# Designing a minibinder against a DUF6876 protein

A phenylalanine in a loop of the target, a bacterial DUF6876 domain-containing protein, offers a broad aromatic face for a binder to rest on. The site also includes a helical stretch bearing tryptophan and aspartate, and a small nonpolar loop. The binder has 68 residues and three helices. All structures and binding effects here are computed rather than measured, and may be mistaken.

Target sequence: MSDQSQQQLAHELKTNLPHFTGDCERFRHALNRHVIYTPGVQYLAQTAGAWWLVDAIASHIGSAAFQRAVRTDPRIQDLHFWRLDVSDDDSALLTARADSDLPAFITQQIPFTDFPLPAIDIWVGYDGQYFTVYLPSEH

Starting binder: NSEEYIFEILDLFEDNKEIQQLIIQANGQSEKLLKKYKEKLEEYLKKNGYGDYEVEIKDKKLVVRKIQ

Here is the predicted structure of the unmutated complex.
């Protein structure tokens, strides 16, 4: 992908992501029946070619590591915070935390990505039935 | 459809999280990155006792099948 195309994509994402602020529409995740996501997350996944990111987050929800983390800190079930940090070598680190100042309870190396932003925050909240993957702006 | 195919692959490797995560992480990536993921998954399969499997790229996904 050319540098101009990547810069235009990053600009488009930065411009449009903040406008997702609380639509009621929700979409079921294909890989995890307990997970739904918002229009903002759908837009991110489609526009950044980042369905893999949504799928990776969903793959950890309900896992053994997730369940151990919830037993240690029950707040994680109600709300927890994901972050992707992209390095200069096109690798990335995906982390989940109970709060921004706490150690990650899940850390996943991403060996190759062309994700167009240097970082993104994605939040996951629980309503008693579904874990909802959403953007901070949709909180 | 393609989502059902991913479910089948994840079930086949339910005890190997590294294989599952490489398949998940490759989903929908550019052709350039799909080739890198293919090479990485092939290397992992060979080193870890799955040498009788091969990897293809189809419809922007990694497809894993047993060599017969």
């Amino acid at each position: 992908m050319s540098d101009q195309s990547q810069q235009q994509l990053a600009h488009e994402l930065k411009t449009n992501l903040p406008h997702f602020t609380g639509d009621c529409e929700r979409f079921r995740h294909a890989l995890n029946r307990h997970v739904i996501y918002t229009p903002g997350v759908q837009y991110l996944a489609q526009t950044a070619g980042a369905w893999w990111l949504v799928d990776a987050i969903a793959s950890h929800i309900g896992s053994a590591a997730f369940q151990r983390a919830v037993r240690t800190d029950p707040r994680i079930q109600d709300l927890h915070f994901w972050r992707l940090d992209v390095s200069d070598d096109d690798s990335a680190l995906l982390t989940a935390r109970a709060d921004s100042d706490l150690p990650a309870f899940i850390t996943q190396q991403i060996p190759f990505t062309d994700f167009p932003l240097p970082a993104i925050d994605i939040w996951v909240g629980y309503d008693g039935q579904y874990f909802t993957v959403y953007l901070p702006s949709e909180h | 459809n393609s989502e059902e195919y991913i479910f089948e692959i994840l079930d086949l490797f339910e005890d190997n999280k590294e294989i599952q995560q490489l398949i998940i992480q490759a989903n929908g990536q550019s052709e350039k990155l799909l080739k890198k993921y293919k090479e990485k998954l092939e290397e992992y399969l060979k080193k870890n006792g799955y040498g009788d499997y091969e990897v293809e790229i189809k419809d922007k996904k990694l497809v894993v099948r047993k060599i017969q």

The binder's first helix meets target Ala30 and Leu31. Its second helix and the following loop run past target Trp52, Asp55 and Ser59, and its third helix covers the phenylalanine, Phe112. Each mutant is made from, and compared with, the incumbent: the best design so far.

## The Phe112 loop and the Trp52 helix

The first mutant changes glutamine 29 to tyrosine in the binder's loop and leucine 33 to arginine in its third helix. It is predicted to bind far more weakly. Gln29 originally rests on target Trp52, and Leu33 on Phe112, Thr113 and Asp114. The mutant cannot be placed reliably. A charge against Phe112 or a bulky ring beside Trp52 could each be responsible.

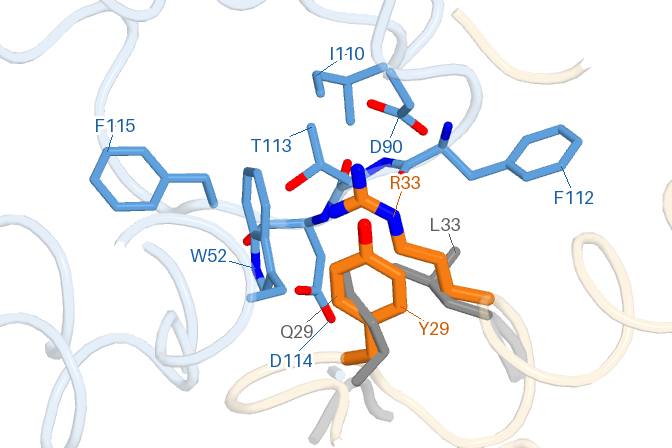
Glutamine 29 to tyrosine and leucine 33 to arginine, overlaid on the incumbent's pose near target Trp52 and Phe112, with old side chains gray, new ones orange and target residues blue. Dashes in these pictures mark polar contacts in a single prediction; the description keeps to bonds found in a majority of the models.

Isoleucine 24 to arginine in the binder's second helix, with tyrosine 37 to phenylalanine in the third, is predicted to bind worse. Ile24 lies against target Asp55 and Ala56, whereas arginine shifts to Ser59, and binder Gln21 loses its hydrogen bonds to Ser59 and Gln108. Phe37 still covers target Pro111 and Phe112 but lacks the hydroxyl that bonds to the Phe112 backbone. Either loss may matter.

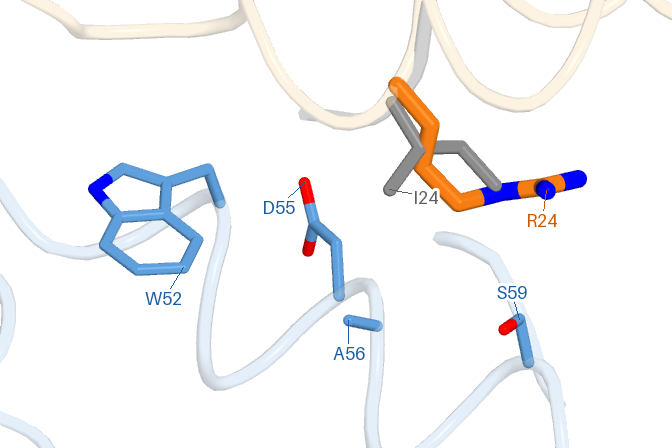
Isoleucine 24 to arginine, beside target Asp55, Ala56 and Ser59.

Changing only the binder's isoleucine 24 to histidine is predicted to be deleterious. The ring merely grazes target Leu31, Trp52 and Asp55, giving up isoleucine's fit against Asp55 and Ala56, and binder Gln21 again loses its hydrogen bonds. The fit at position 24 probably helps position Gln21, one helical turn away.

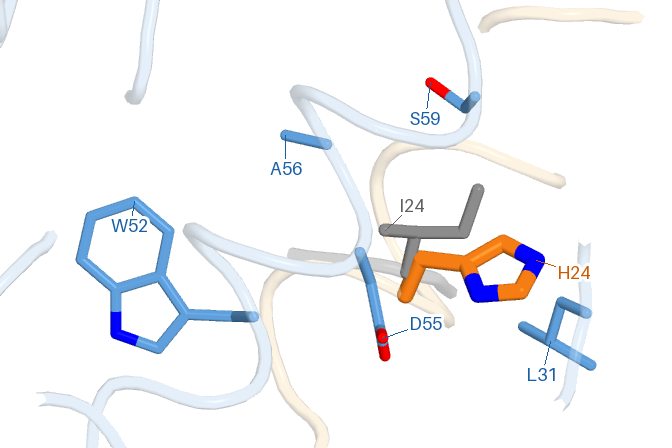
Isoleucine 24 to histidine, with target Leu31, Trp52, Asp55 and Ala56.

In the binder's third helix, lysine 36 to tyrosine and tyrosine 37 to isoleucine give a mutant predicted to bind far worse. Both original residues lean on target Phe112, and Tyr37 also reaches Pro111. No dependable pose emerges. Isoleucine cannot reproduce tyrosine's hydrogen bond, and a ring may fit poorly where lysine's flexible chain lies.

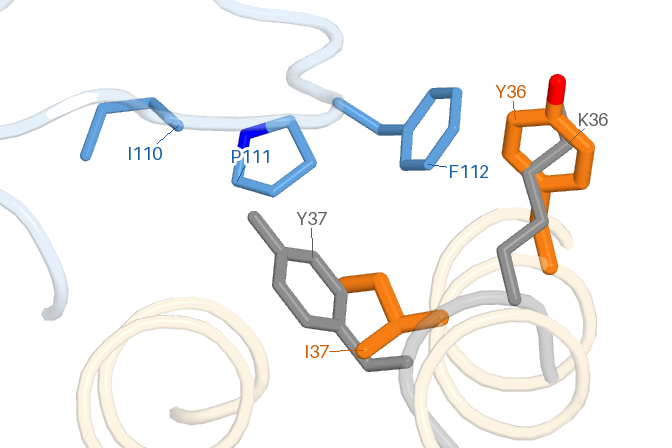
Lysine 36 to tyrosine and tyrosine 37 to isoleucine, by target Pro111 and Phe112.

With asparagine 27 to glutamate in its loop and lysine 40 to glutamate in its third helix, the binder is predicted to bind more weakly. Asn27's hydrogen bond to target Asp55 gives way to neighboring negative charges. Lys40 lies along target Pro111 and Phe112, while the shorter glutamate only brushes Phe112. Repulsion and lost packing are both plausible costs, and this pair cannot separate them.

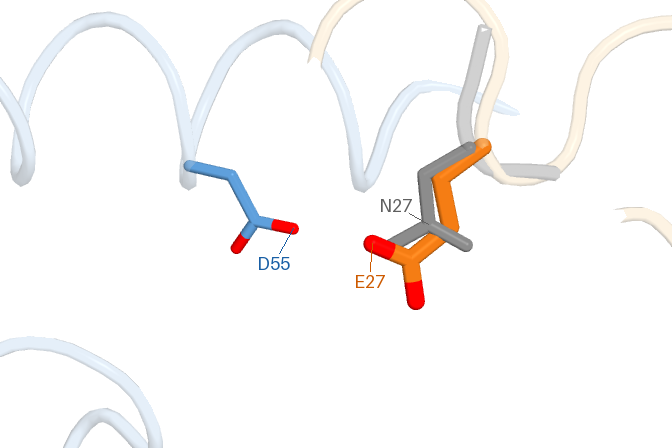
Asparagine 27 to glutamate, next to target Asp55.

Glutamine 21 to lysine in the binder's second helix, together with glutamine 29 to lysine in its loop, is predicted to be strongly deleterious. Gln21 normally bonds to target Ser59 and Gln108, and Gln29 sits on Trp52. The mutant's placement is uncertain. An amide both donates and accepts hydrogen bonds, whereas lysine's charged tip only donates, which may suit these surroundings poorly.

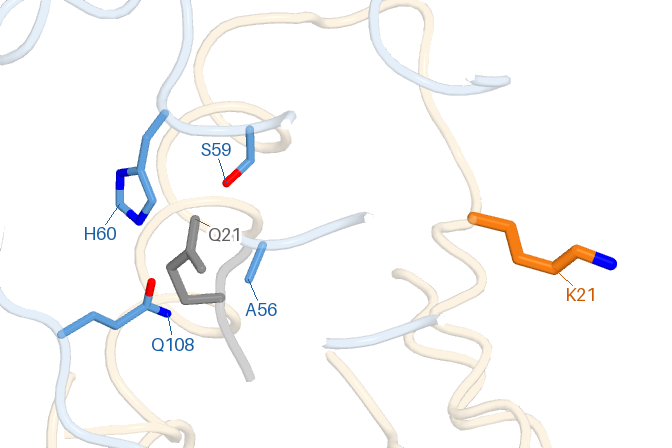
Glutamine 21 to lysine, overlaid on the incumbent's pose near target Ser59 and Gln108.

## The Leu31 patch and the edge around Asp114

Phenylalanine 7 to lysine in the binder's first helix, paired with glutamine 29 to asparagine, is predicted to be roughly neutral. Phe7 touches target Ala30 and Leu31; lysine keeps the Leu31 contact and bonds to the Ala30 backbone. Asn29 stays on target Trp52 and adds a hydrogen bond to it. Elsewhere, binder Lys32 gains a salt bridge to Asp114, while Asn27 loses its bond to Asp55. Such exchanges may cancel, and neither mutation is kept.

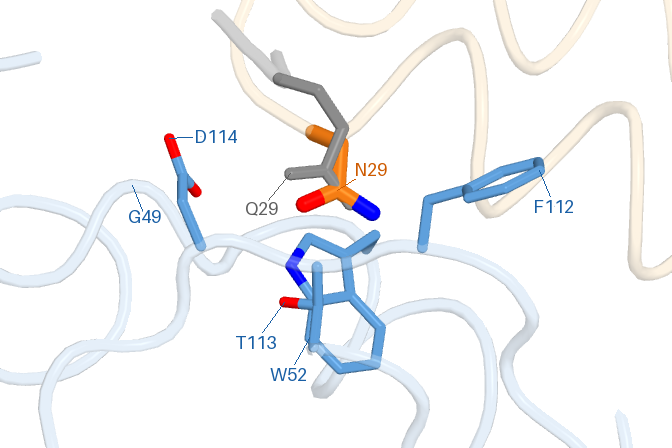
Glutamine 29 to asparagine, among target Trp52, Phe112 and Asp114.

A binder carrying serine 30 to alanine in the loop and tyrosine 37 to serine is predicted to bind much more weakly. Alanine lacks the hydroxyl that bonds to target Asp114, and serine is probably too short to replace tyrosine against Pro111 and Phe112. Without a trustworthy structure, these explanations remain inferences.

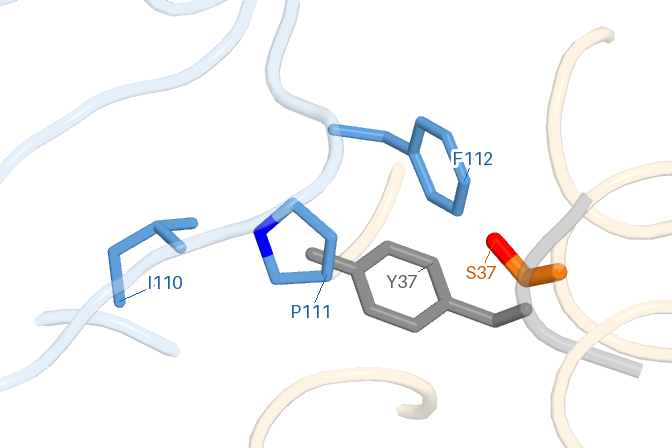
Tyrosine 37 to serine, overlaid on the incumbent's pose by target Pro111 and Phe112.

In the binder's first helix, glutamate 3 to lysine with leucine 10 to methionine is predicted to leave binding about the same. Position 3 touches target Ala30 with either charge, and Leu10's faint contact with Leu31 fades with methionine. These positions seem tolerant. The starting design remains the incumbent.

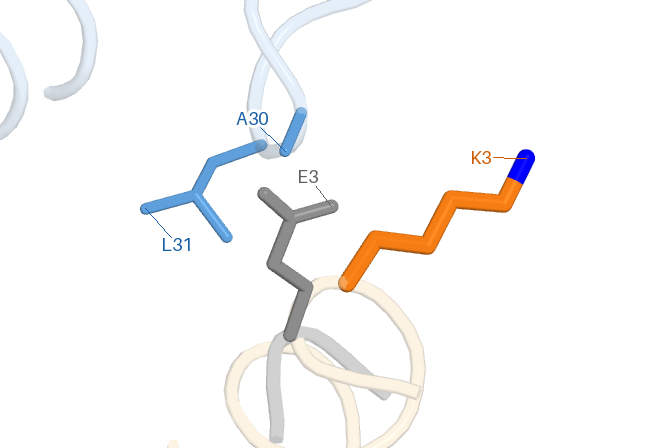
Glutamate 3 to lysine, beside target Ala30 and Leu31.

The next mutant changes isoleucine 6 to leucine in the first helix and lysine 32 to arginine in the third, and is predicted to bind more tightly. Ile6 hardly reaches target Leu31, but leucine, branching farther from the backbone, settles against it, as does binder Leu10. Lys32 has no lasting partner, whereas arginine forms a salt bridge with target Asp90. Either change could explain the gain, and both are carried forward.

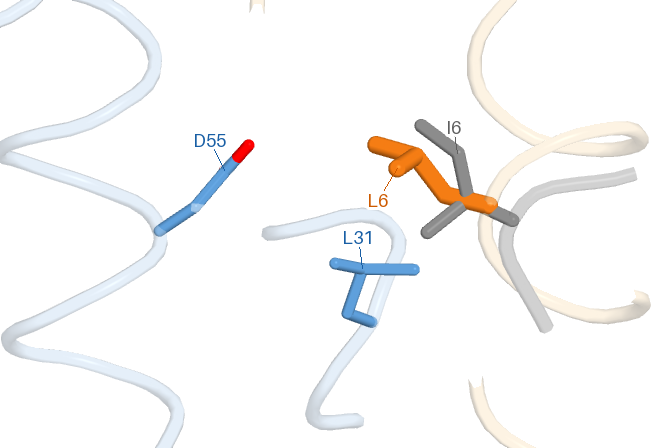
Isoleucine 6 to leucine, with target Leu31 and Asp55.

On this new incumbent, leucine 33 to isoleucine in the third helix is predicted to be beneficial. Its target partners remain Phe112, Thr113 and Asp114, but the binder's loop gains contacts. Asn27 now rests on Trp52 and bonds to it backbone to backbone, and Gln29 bonds to the Phe112 backbone, although Gln21 loses some packing against Gln108. Isoleucine's different branching may let the loop seat more closely. This mutant becomes the incumbent.

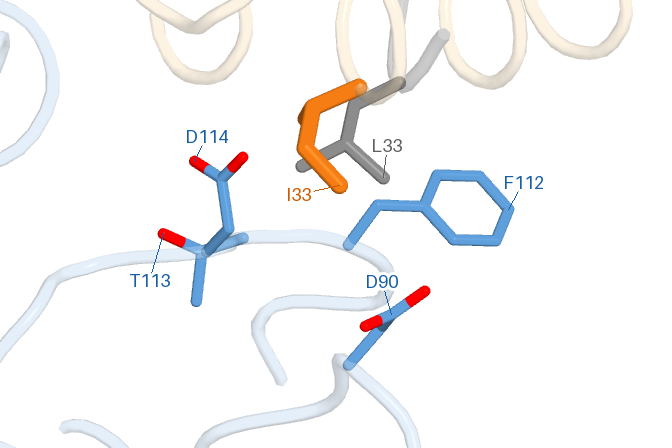
Leucine 33 to isoleucine, against target Phe112, Thr113 and Asp114.

## The Ile110 strand, Asp90 and the binder's loop

Glutamine 25 to glutamate, in the binder's second helix, yields a mutant predicted to bind far worse. Gln25 lies on target Ile110 and, in the starting design, also bonds to the Gln109 backbone. The mutant has no reliable placement. Since the shape hardly changes, the likely cost is a charge beside a nonpolar surface or the loss of a hydrogen bond donor.

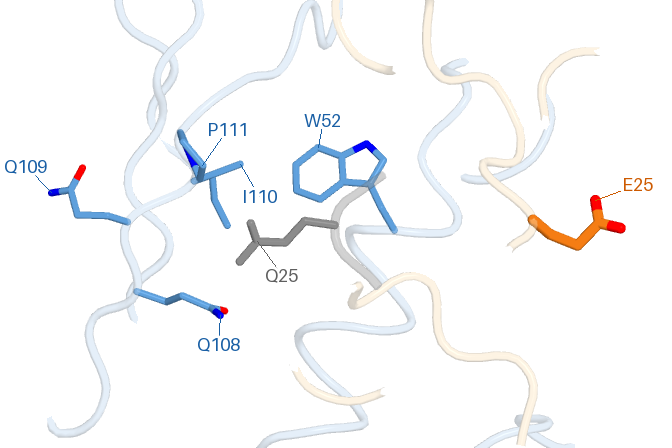
Glutamine 25 to glutamate, overlaid on the incumbent's pose near target Gln109 and Ile110.

Combining the binder mutations glutamine 21 to phenylalanine and arginine 32 to lysine is predicted to be deleterious. Phenylalanine cannot make glutamine's hydrogen bonds to target Ser59 and Gln108, and only skims the latter. Arg32 by now pairs with both Asp90 and Asp114 of the target, while lysine keeps only Asp90. Binder Leu6 also slips off Leu31, so the cost may be spread around the interface.

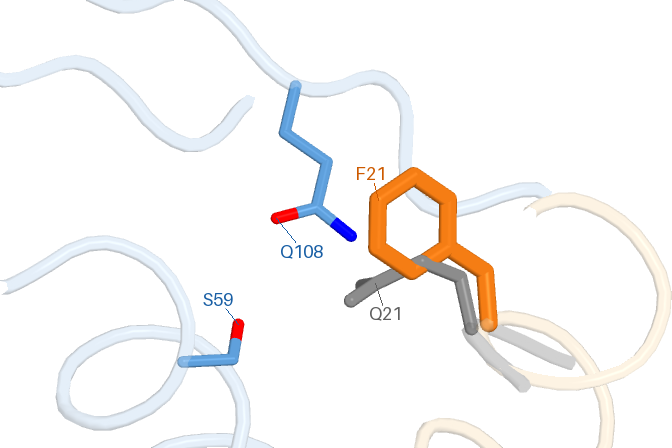
Glutamine 21 to phenylalanine, beside target Ser59 and Gln108.

With glycine 28 to aspartate in its loop and tyrosine 37 to arginine, the binder is predicted to bind much worse. Gly28 lightly touches target Gly49, where a side chain might crowd or strain the loop. Arginine removes the ring that covers target Pro111 and Phe112. The modelled complex is too uncertain to show which matters.

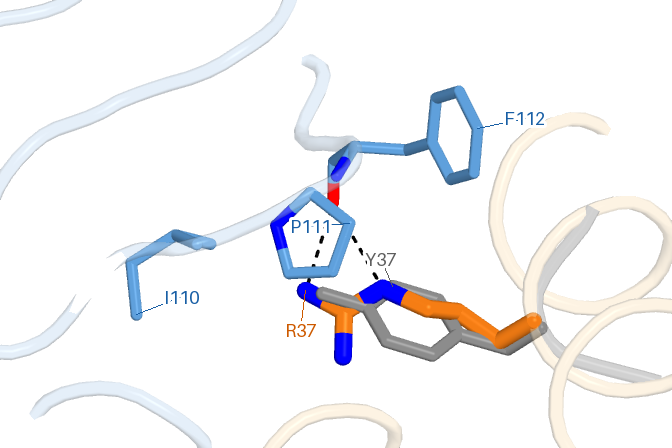
Tyrosine 37 to arginine, near target Ile110, Pro111 and Phe112.

Changing the binder's isoleucine 24 to valine and arginine 32 to histidine is predicted to be severely deleterious. Valine offers less surface to target Asp55 and Ala56. Histidine, shorter than arginine and mostly uncharged, is unlikely to sustain the salt bridges to Asp90 and Asp114. No convincing pose is available to confirm either idea.

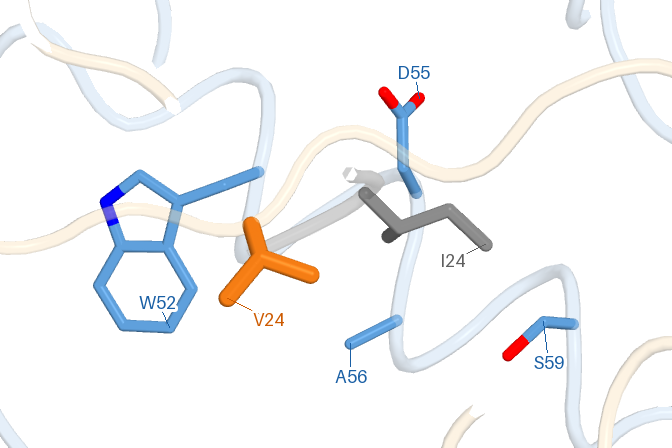
Isoleucine 24 to valine, with target Trp52, Asp55 and Ala56.

Phenylalanine 7 to alanine in the first helix and asparagine 27 to glutamate in the loop give a mutant predicted to bind better. Ala7 retains little of phenylalanine's contact with target Leu31. Glu27 keeps the packing and backbone bond with target Trp52 and extends to Trp51, while trading the hydrogen bond to Asp55 for a nearby like charge. The added packing may outweigh that repulsion, though the contacts do not settle it. The same glutamate appeared earlier in a mutant predicted to bind worse, so its background or companion mutation evidently matters. Both mutations are kept.

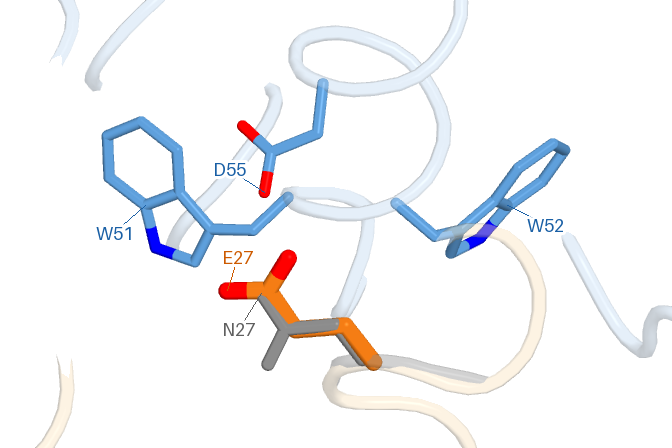
Asparagine 27 to glutamate, beside target Trp51, Trp52 and Asp55.

## The whole interface

This last mutant is the best design overall and is predicted to bind far more tightly than the start. It carries isoleucine 6 to leucine, phenylalanine 7 to alanine, asparagine 27 to glutamate, lysine 32 to arginine and leucine 33 to isoleucine.

Final binder: NSEEYLAEILDLFEDNKEIQQLIIQAEGQSERILKKYKEKLEEYLKKNGYGDYEVEIKDKKLVVRKIQ

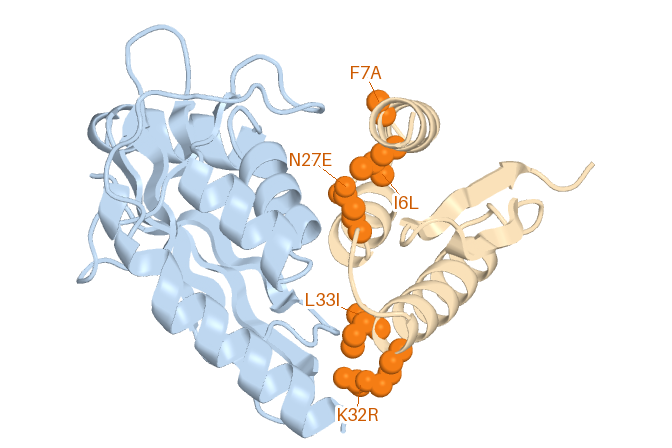
The final complex, with the target pale blue, the binder pale orange and side chains that differ from the start as orange spheres.

The predictions favor a binder that surrounds target Phe112 with isoleucine at 33, tyrosine at 37 and long lysine chains at 36 and 40. Every mutant replacing Tyr37 is predicted to bind worse, though each also carries another mutation. The second helix does best with isoleucine at 24 and neutral amides at 21 and 25. In the binder's loop, the favored arrangement keeps Gly28, an amide at 29 and Ser30's hydroxyl, with Glu27 against the target's tryptophans. Leu6 on target Leu31 and Arg32 beside target Asp90 are favored as a pair, while binder positions 3, 7 and 10 appear permissive.

The clearest things to avoid, each tested alone, are glutamate at 25 and histidine at 24. Paired mutations also argue against giving up Gln21's hydrogen bonds, removing Tyr37's ring or hydroxyl, or placing arginine at 33 against target Phe112.